# Side-chain swaps in a minibinder against a DUF5007 protein

The target is a DUF5007 domain-containing protein from Bacteroidota.

Target sequence: MKSTIKFFGCALLAIAAAAGCTKVQNGYLSDQIRYIDNPIRIGRGLIQQTDAVSNDGSSAPVTYKLLDIRDAVTHKHADSLDLKYDHYEWLAKFDAKTDTSIDLLNQKRHLVNSPVYSFDTHTGAFTFYGTSVNSPLGTYEFDVSATNENGSKIYKNIATFTLVDTPAYHIGDGGGAWFKDNANDNGDIGVPLVTIERLSLEGTDVILKIVGSDGKPFNPAAGEIIRRGDRSDFQSYAQFHPLVYTDSTMTCNYETTPFPLQQSTYGYLIYYRIPSQFVQFDAGYTPTTDHIYSANPRFQFNIYQSGTYLVTVKLQHVKHI

Starting binder: SEKDEIEDLVFESWDALRKLGLDNDDIKRGKIEKKKDDDGKEYYYVYIYNKNGELKYEFEYEK

Predicted starting complex, target first:
């Protein structure tokens, strides 16, 4: 009894002292810190921010650190996500009324060389950039550490994100008509056939080619493709740079997606007139064949992912002469 | 302008025919006339013809 009581007394003090020293912690850091939206879905090539991580009632402030990102199938470090690309980081929102030149726009942005993502150490949110078009599709797993006044914990495989394929462009509805000079005489030439080819993942150019039914291009540099009245044309959507013309193309450097960046009064529609002296219609489409009827296409498209695109607009039943 | 207004009606007319499935390879010509109703209000009247100049559809638009 004597030695047992002495050891019991010392053991109680040791237990109380150890419990007191280890139990007195500042704050709380949850084991259940997690991403609510898990798995996270990211459109490859889109600018997209994830939700913040849930701190699950952990004592603020909490700071987060991204540790490793791995391919979720191989469990190896995702070397492809370490690659760096140039992209613009925005310091302020774009405003079409005030950002009317590249110099004014550049006051709101700067060029950064970084991976296809950034990680916010205060929120645990990712921002993915349009440069993720260069990254492999698939699912990635990642680790995060969290730190607050209580201490630090590592949350291995806290969530996954999946880079998914997304449409690079969209082709909307259109129309086409012929007009006599006063438009009282008119007719239908059908909806133009619009095709879009992504020539490169690099650059920010849209190259527009307007062709007749046999594929022969009209010449924008020679006035063969003109604006129809006050309607929006391709230039109306060129926010940053004037169009560059060749004998067969009009090129817009759109700088950033989406293109168009803003709607006109006519949405995304592009309207043109091809003057009557440059067009031959299929038989029966016009009352006479004496070249007094203009061709008047309208079409629209959107570019969602960065790159160099060729847009070919084929006027059906109309040939270049 | 009146020319721009007529051009818009041309597109609206052909778009309406296409939406209703009433367009085809033979129906390609139109004419627009300005008319007055019994109260003297102006409106547009649309005529739609085939390639042979035969009238196929007609309808009115309010200005």
């Amino acid at each position: 009894m004597k030695s047992t009581i002495k050891f019991f007394g010392c053991a109680l003090l040791a237990i109380a002292a150890a419990a007191g020293c280890t139990k007195v912690q500042n704050g709380y850091l949850s084991d259940q810190i997690r991403y609510i939206d898990n798995p996270i879905r990211i459109g490859r090539g889109l600018i997209q921010q994830t939700d913040a991580v849930s701190n699950d009632g952990s004592s603020a402030p909490v700071t987060y650190k991204l540790l490793d990102i791995r391919d979720a199938v191989t469990h190896k470090h995702a070397d492809s996500l370490d690659l760096k690309y140039d992209h613009y980081e925005w310091l302020a929102k774009f405003d079409a009324k005030t950002d009317t030149s590249i110099d004014l726009l550049n006051q709101k942005r700067h060029l950064v060389n970084s991976p296809v993502y950034s990680f916010d150490t205060h929120t645990g949110a990712f921002t993915f950039y349009g440069t993720s078009v260069n990254s492999p599709l698939g699912t990635y797993e990642f680790d995060v550490s969290a730190t607050n006044e209580n201490g630090s914990k590592i949350y291995k495989n806290i969530a996954t994100f999946t880079l998914v394929d997304t449409p690079a462009y969209h082709i909307g509805d259109g129309g086409g008509a012929w007009f006599k000079d006063n438009a009282n005489d008119n007719g239908d030439i059908g909806v133009p056939l619009v095709t879009i080819e992504r020539l490169s993942l690099e650059g920010t150019d849209v190259i527009l080619k307007i062709v007749g039914s046999d594929g022969k291009p009209f010449n924008p540099a020679a006035g063969e493709i003109i604006r129809r009245g006050d309607r929006s044309d391709f230039q109306s959507y060129a926010q940053f740079h004037p169009l560059v013309y060749t004998d067969s193309t009009m090129t817009c450097n759109y700088e950033t997606t989406p293109f168009p960046l803003q709607q006109s009064t006519y949405g995304y529609l592009i309207y043109y007139r091809i003057p009557s002296q440059f067009v031959q219609f299929d038989a029966g489409y016009t009352p006479t064949t004496d070249h007094i009827y203009s061709a008047n296409p309208r079409f629209q498209f959107n570019i969602y992912q960065s790159g160099t695109y060729l847009v070919t607009v084929k006027l059906q039943h109309v040939k270049h002469i | 302008s009146e020319k721009d207004e007529i051009e818009d009606l041309v597109f609206e007319s052909w778009d309406a025919l296409r939406k209703l499935g009433l367009d085809n390879d033979d129906i390609k010509r139109g004419k627009i006339e300005k008319k007055k109703d019994d109260d003297g209000k102006e409106y547009y009247y649309v005529y739609i013809y085939n390639k042979n100049g035969e009238l196929k559809y007609e309808f009115e638009y309010e200005k």

Every structure and binding outcome here is a computed prediction, untested by experiment.

## Glutamine in place of Phe11

Problem: The binder's helix residue Phe11 rests against target Gly176, Ala177, Phe179, Arg228, Asn296 and Arg298. True or false: with glutamine here, predicted binding falls below that of the parent sequence, the best design so far?

Solution: False; it is about equal, and the parent sequence stays. Hydrogen bonds to target Arg298 and the Asn296 backbone may offset the lost packing.

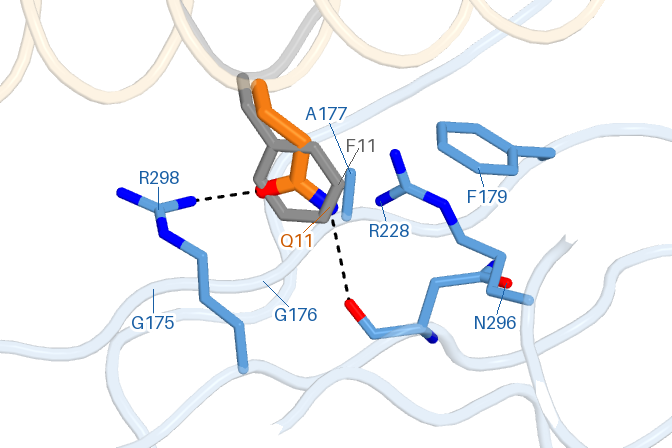
Glutamine (orange) in place of Phe11 (gray), with target residues including Phe179, Asn296 and Arg298 in blue. Only one of the repeated predictions is pictured each time, with dashes for its possible hydrogen bonds; the text follows the consensus of the predictions, so the two can differ.

## Alanine in place of Ile6 and Ile32

Problem: Binder Ile6 touches target Ala183, while the strand residue Ile32 pairs backbones with target Asn184. What is the net effect of making both alanine?

Solution: Essentially none is predicted, and neither swap is kept. Ala6 loses its contact, but Ala32's backbone still bonds to target Asn184, suggesting both large side chains are dispensable.

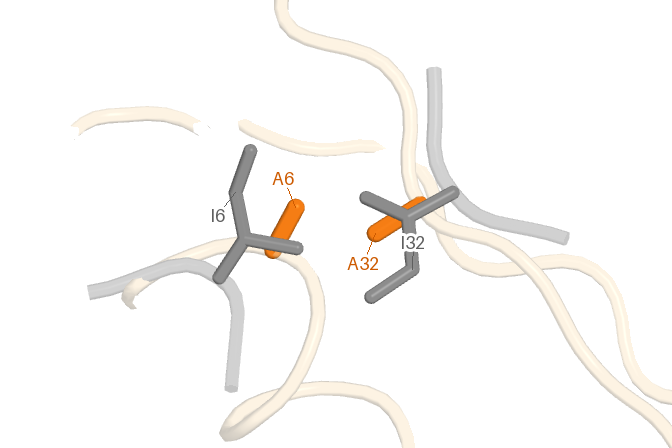
Alanine in place of Ile6 and Ile32, with the old binder overlaid on the new pose.

## Glutamate in place of Asp8, leucine in place of Asp25

Problem: Binder Asp8 forms a salt bridge with target Arg231, and Asp25, in a binder loop, grazes target Tyr285. Does this mutant bind more tightly?

Solution: No; predicted binding is weaker, so both swaps are dropped. The mutant cannot be placed reliably on the target, leaving the cause unresolved.

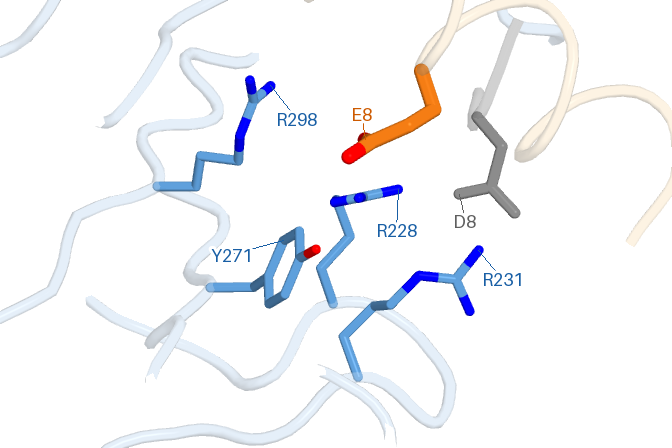
Glutamate in place of Asp8, overlaid on the earlier pose near target Arg228 and Arg231.

## Tyrosine in place of Val10, arginine in place of Lys31

Problem: Binder Val10 nestles against target Phe179 and Asn186, while Lys31 pairs with target Asp185. Would this mutant be a stronger or weaker candidate?

Solution: Weaker, by prediction, and it is set aside. No dependable pose emerges. Bulky tyrosine might crowd the site, but arginine could also contribute.

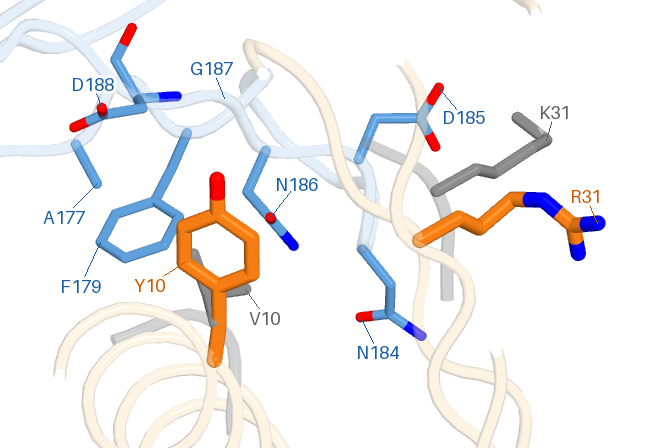
Tyrosine in place of Val10 and arginine in place of Lys31, near target Phe179, Asp185 and Asn186.

## Isoleucine in place of Phe11

Problem: Binder Phe11 lies across the target's strands, from Phe179 to Arg298. Does isoleucine strengthen, weaken or preserve binding?

Solution: It greatly strengthens predicted binding, and this mutant becomes the parent sequence. Ile11 touches target Gly176, Phe179 and Arg298, while binder Ser1 and Asp4 gain hydrogen bonds to target Asp230. Although binder Lys28 releases target Asp188, the compact, branched side chain may seat the helix better.

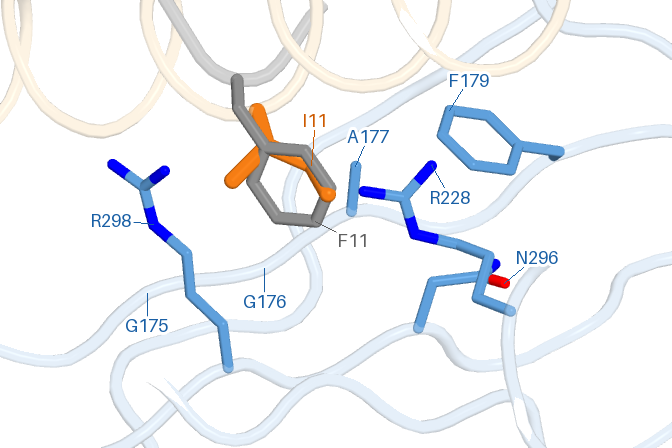
Isoleucine in place of Phe11, near target Gly176, Phe179 and Arg298.

## Glutamate in place of Asp8, aspartate in place of Val10

Problem: Binder Asp8 now bridges target Arg228 and Arg231; Val10 still contacts target Phe179 and Asn186. Which bin fits this mutant: stronger, weaker or unchanged?

Solution: Much weaker, as computed, so it is discarded. No reliable pose is found. Burying a charge beside target Phe179 could be costly, though neither swap is tested alone.

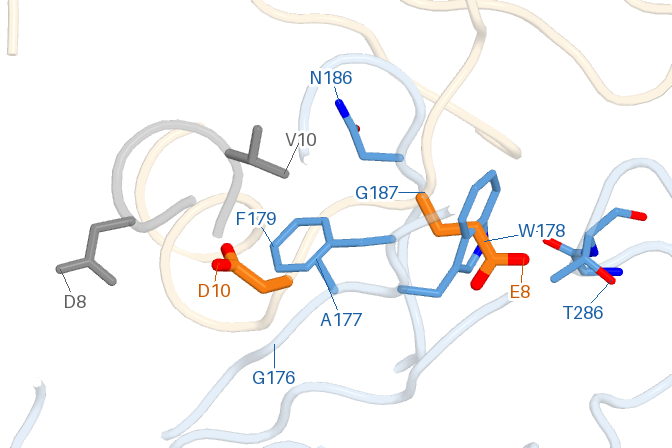
Glutamate in place of Asp8 and aspartate in place of Val10, overlaid on the earlier pose with target Phe179 and Asn186.

## Histidine in place of Gly30, arginine in place of Lys31

Problem: On the binder's strand, Gly30 pairs backbones with target Asn186, and Lys31 forms a salt bridge with target Asp185. True or false: this mutant binds less well?

Solution: True, by prediction; the parent sequence stands. His30 keeps a bond to target Asn186, but Arg31 has no lasting partner and binder Ile32 leaves target Asn184. Together, the swaps seem to disturb strand pairing.

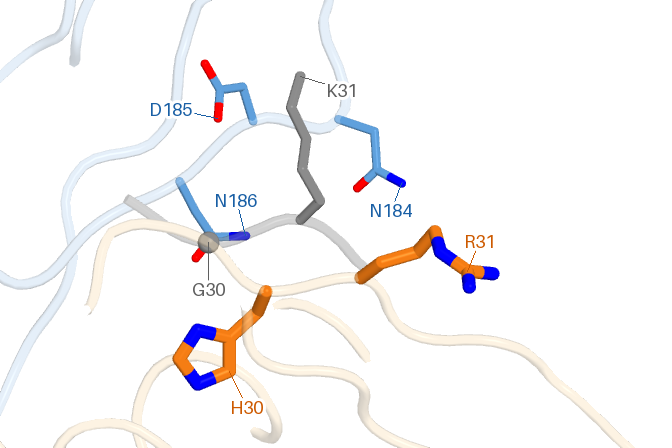
Histidine in place of Gly30 and arginine in place of Lys31, beside target Asn184, Asp185 and Asn186.

## Glutamine in place of Asp8

Problem: Binder Asp8 pairs its charge with target Arg228 and Arg231. What is the net effect of neutral glutamine?

Solution: Little or none is predicted, so aspartate stays. Gln8 hydrogen-bonds to both arginines and target Tyr271, apparently compensating for the salt bridges.

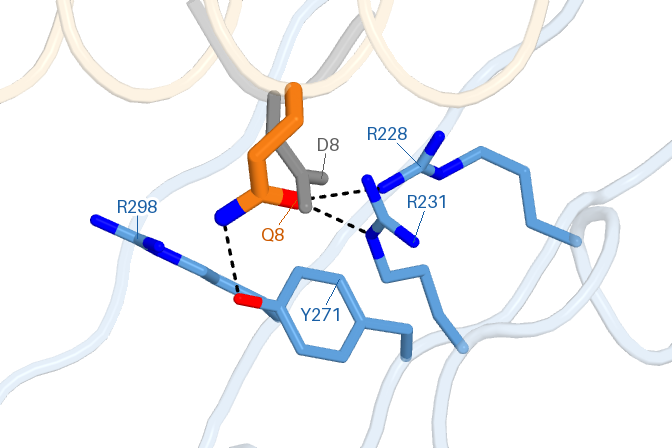
Glutamine in place of Asp8, near target Arg228, Arg231 and Tyr271.

## Glutamate in place of Asp4

Problem: Binder Asp4 lies against target Gly229 and the like-charged Asp230, with hydrogen bonds to Asp230 and Arg231. Does glutamate tighten binding?

Solution: No, modelled binding is essentially unchanged, and Asp4 remains. Glu4 trades the bond to target Asp230's backbone for packing against Arg231, perhaps an even exchange.

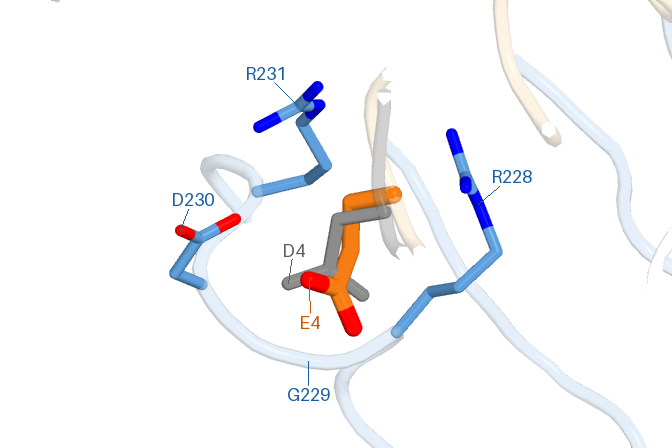
Glutamate in place of Asp4, beside target Gly229, Asp230 and Arg231.

## Alanine in place of Glu7

Problem: Binder Glu7 forms salt bridges with target Arg228 and Arg273 and touches Phe179 and Ala183. Would alanine make a stronger or weaker candidate?

Solution: Far weaker, the prediction says, so Glu7 is retained. The mutant has no trustworthy pose, probably because alanine lacks the charge and reach to anchor the helix.

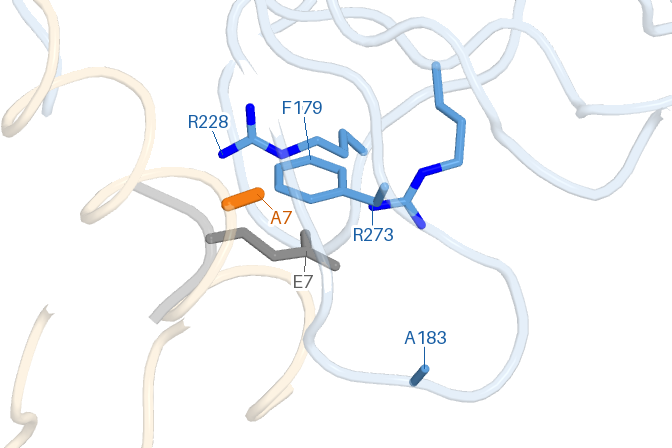
Alanine in place of Glu7, near target Phe179, Arg228 and Arg273.

## Methionine in place of Ile11, asparagine in place of Asp15

Problem: Binder Ile11 contacts target Gly176, Phe179 and Arg298, and binder Asp15 forms a salt bridge with that arginine. What is your best estimate for this mutant?

Solution: Predicted binding weakens, and neither swap is kept. Met11 reaches target Arg228 and Asn296 but leaves Gly176. Asn15 loses the salt bridge, which binder Glu12 takes up. Either swap could be responsible.

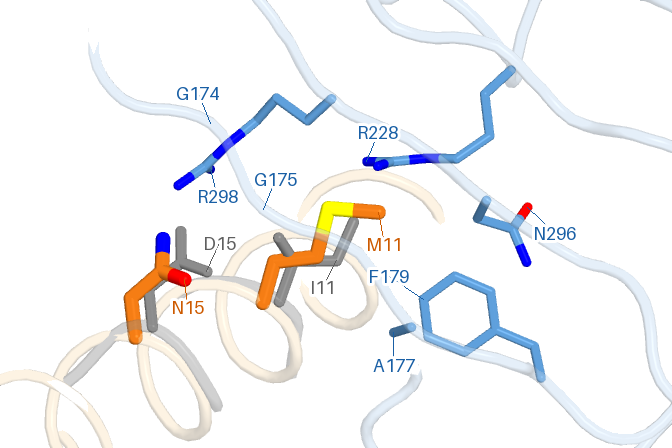
Methionine in place of Ile11 and asparagine in place of Asp15, near target Phe179, Asn296 and Arg298.

## Aspartate in place of Glu5

Problem: Glu5, early in the binder's helix, only brushes target Arg231. Does aspartate sort as stronger, weaker or unchanged?

Solution: Stronger, as computed, and the swap joins the parent sequence. Asp5 forms a salt bridge with target Arg231, which binder Asp4 now also leans against. The shorter acid probably positions its charge better, outweighing binder Ile32's lost hold on target Asn184.

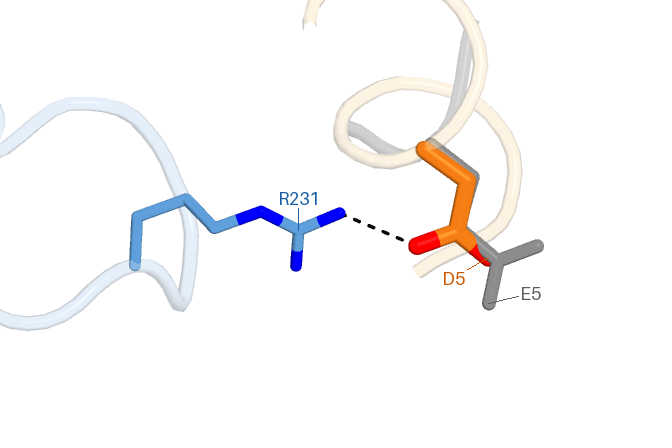
Aspartate in place of Glu5, beside target Arg231.

## Methionine in place of Ile11

Problem: Binder Ile11 sits against target Gly176, Phe179 and Arg298. True or false: with methionine as the only swap, the mutant binds less well?

Solution: True, in the prediction, so Ile11 stays. Met11 keeps those contacts and adds target Arg228 and Asn296. Its flexible chain may fit less snugly despite touching more.

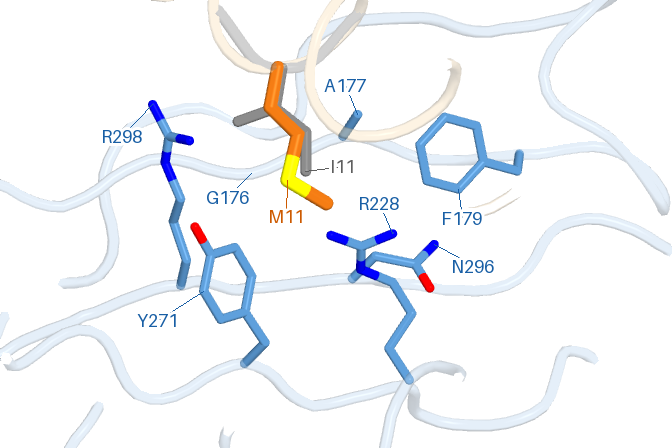
Methionine in place of Ile11, near target Phe179, Arg228 and Asn296.

## Valine in place of Ile11

Problem: Binder Ile11 spans target Gly176, Phe179 and Arg298. What is the net effect of trimming it to valine?

Solution: A net loss in predicted binding; isoleucine remains. Val11 touches target Gly175, Gly176 and Arg298 but misses Phe179, suggesting that reach matters alongside branching.

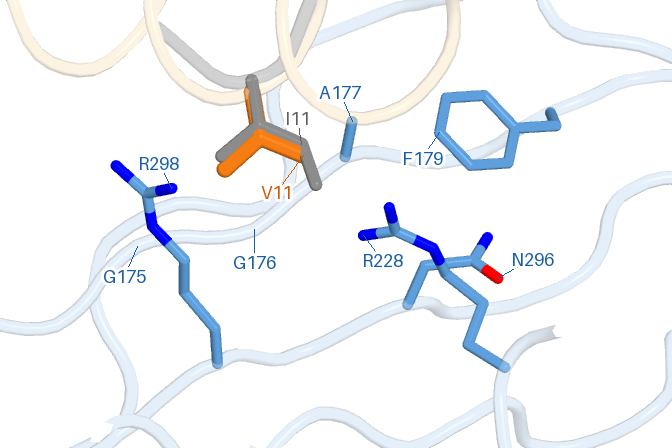
Valine in place of Ile11, near target Gly176, Phe179 and Arg298.

## Glutamine in place of Glu12, glutamate in place of Lys35

Problem: Glu12 on the binder's helix skims target Arg298, while Lys35 on its strand has no consistent target contact. Does this mutant bind more tightly?

Solution: Yes, by prediction, and both swaps carry forward. Neither residue gains contacts itself, but binder Ile32 and Glu33 hydrogen-bond to target Asn184, and binder Arg29 to target Gly284's backbone. The benefit seems indirect and cannot be assigned to either swap.

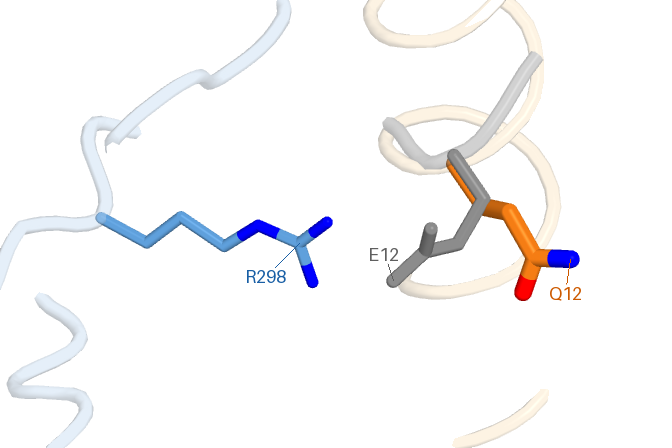
Glutamine in place of Glu12, beside target Arg298.

## Leucine in place of Lys28

Problem: The binder's strand residue Lys28 rests on target Tyr285 and hydrogen-bonds to it. Would leucine make a stronger or weaker candidate?

Solution: Neither; predicted binding is about equivalent, and lysine stays. Leu28 lets go of the target, while binder Arg29 gains a possibly compensating contact with target Trp178.

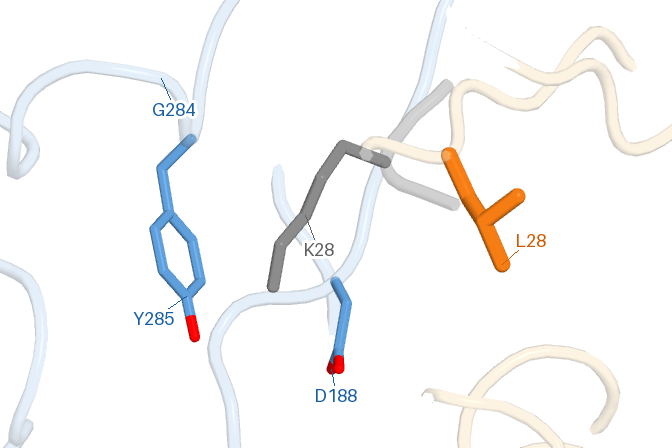
Leucine in place of Lys28, near target Asp188, Gly284 and Tyr285.

## What this target wants from a binder

The best design, predicted to bind far better than the start, carries aspartate in place of Glu5, isoleucine in place of Phe11, glutamine in place of Glu12 and glutamate in place of Lys35.

Final binder: SEKDDIEDLVIQSWDALRKLGLDNDDIKRGKIEKEKDDDGKEYYYVYIYNKNGELKYEFEYEK

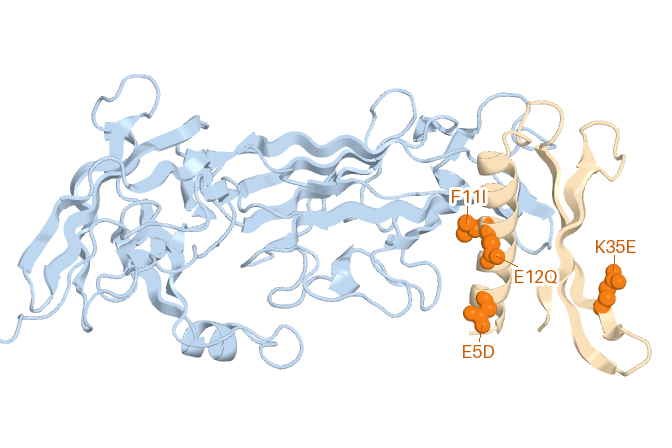
The final complex, with the target pale blue, the binder pale orange and the changed side chains as orange spheres.

The predictions favor a helix that presents acids to the target's arginines: Glu7 to Arg228 and Arg273, Asp5 and Asp8 to Arg231, and Asp15 to Arg298. Binder position 8 also accepts glutamine, and position 4 either acid. Against target Phe179 they favor compact hydrophobic side chains, Val10 and especially Ile11.

Binder Trp14 and Arg18, never varied, contact the target stretch from Asn186 to Val191. Binder Gly30 and Ile32 pair with target Asn186 and Asn184 through their backbones, while the side chains at binder positions 6, 28 and 32 seem less important. Gln12 and Glu35 are supported only as a pair.

The predictions disfavor alanine at binder position 7, and phenylalanine, glutamine, methionine or valine at position 11. More tentatively, since these swaps appear only in double mutants, they disfavor bulk or charge at position 10, glutamate at 8, histidine at 30 and arginine at 31.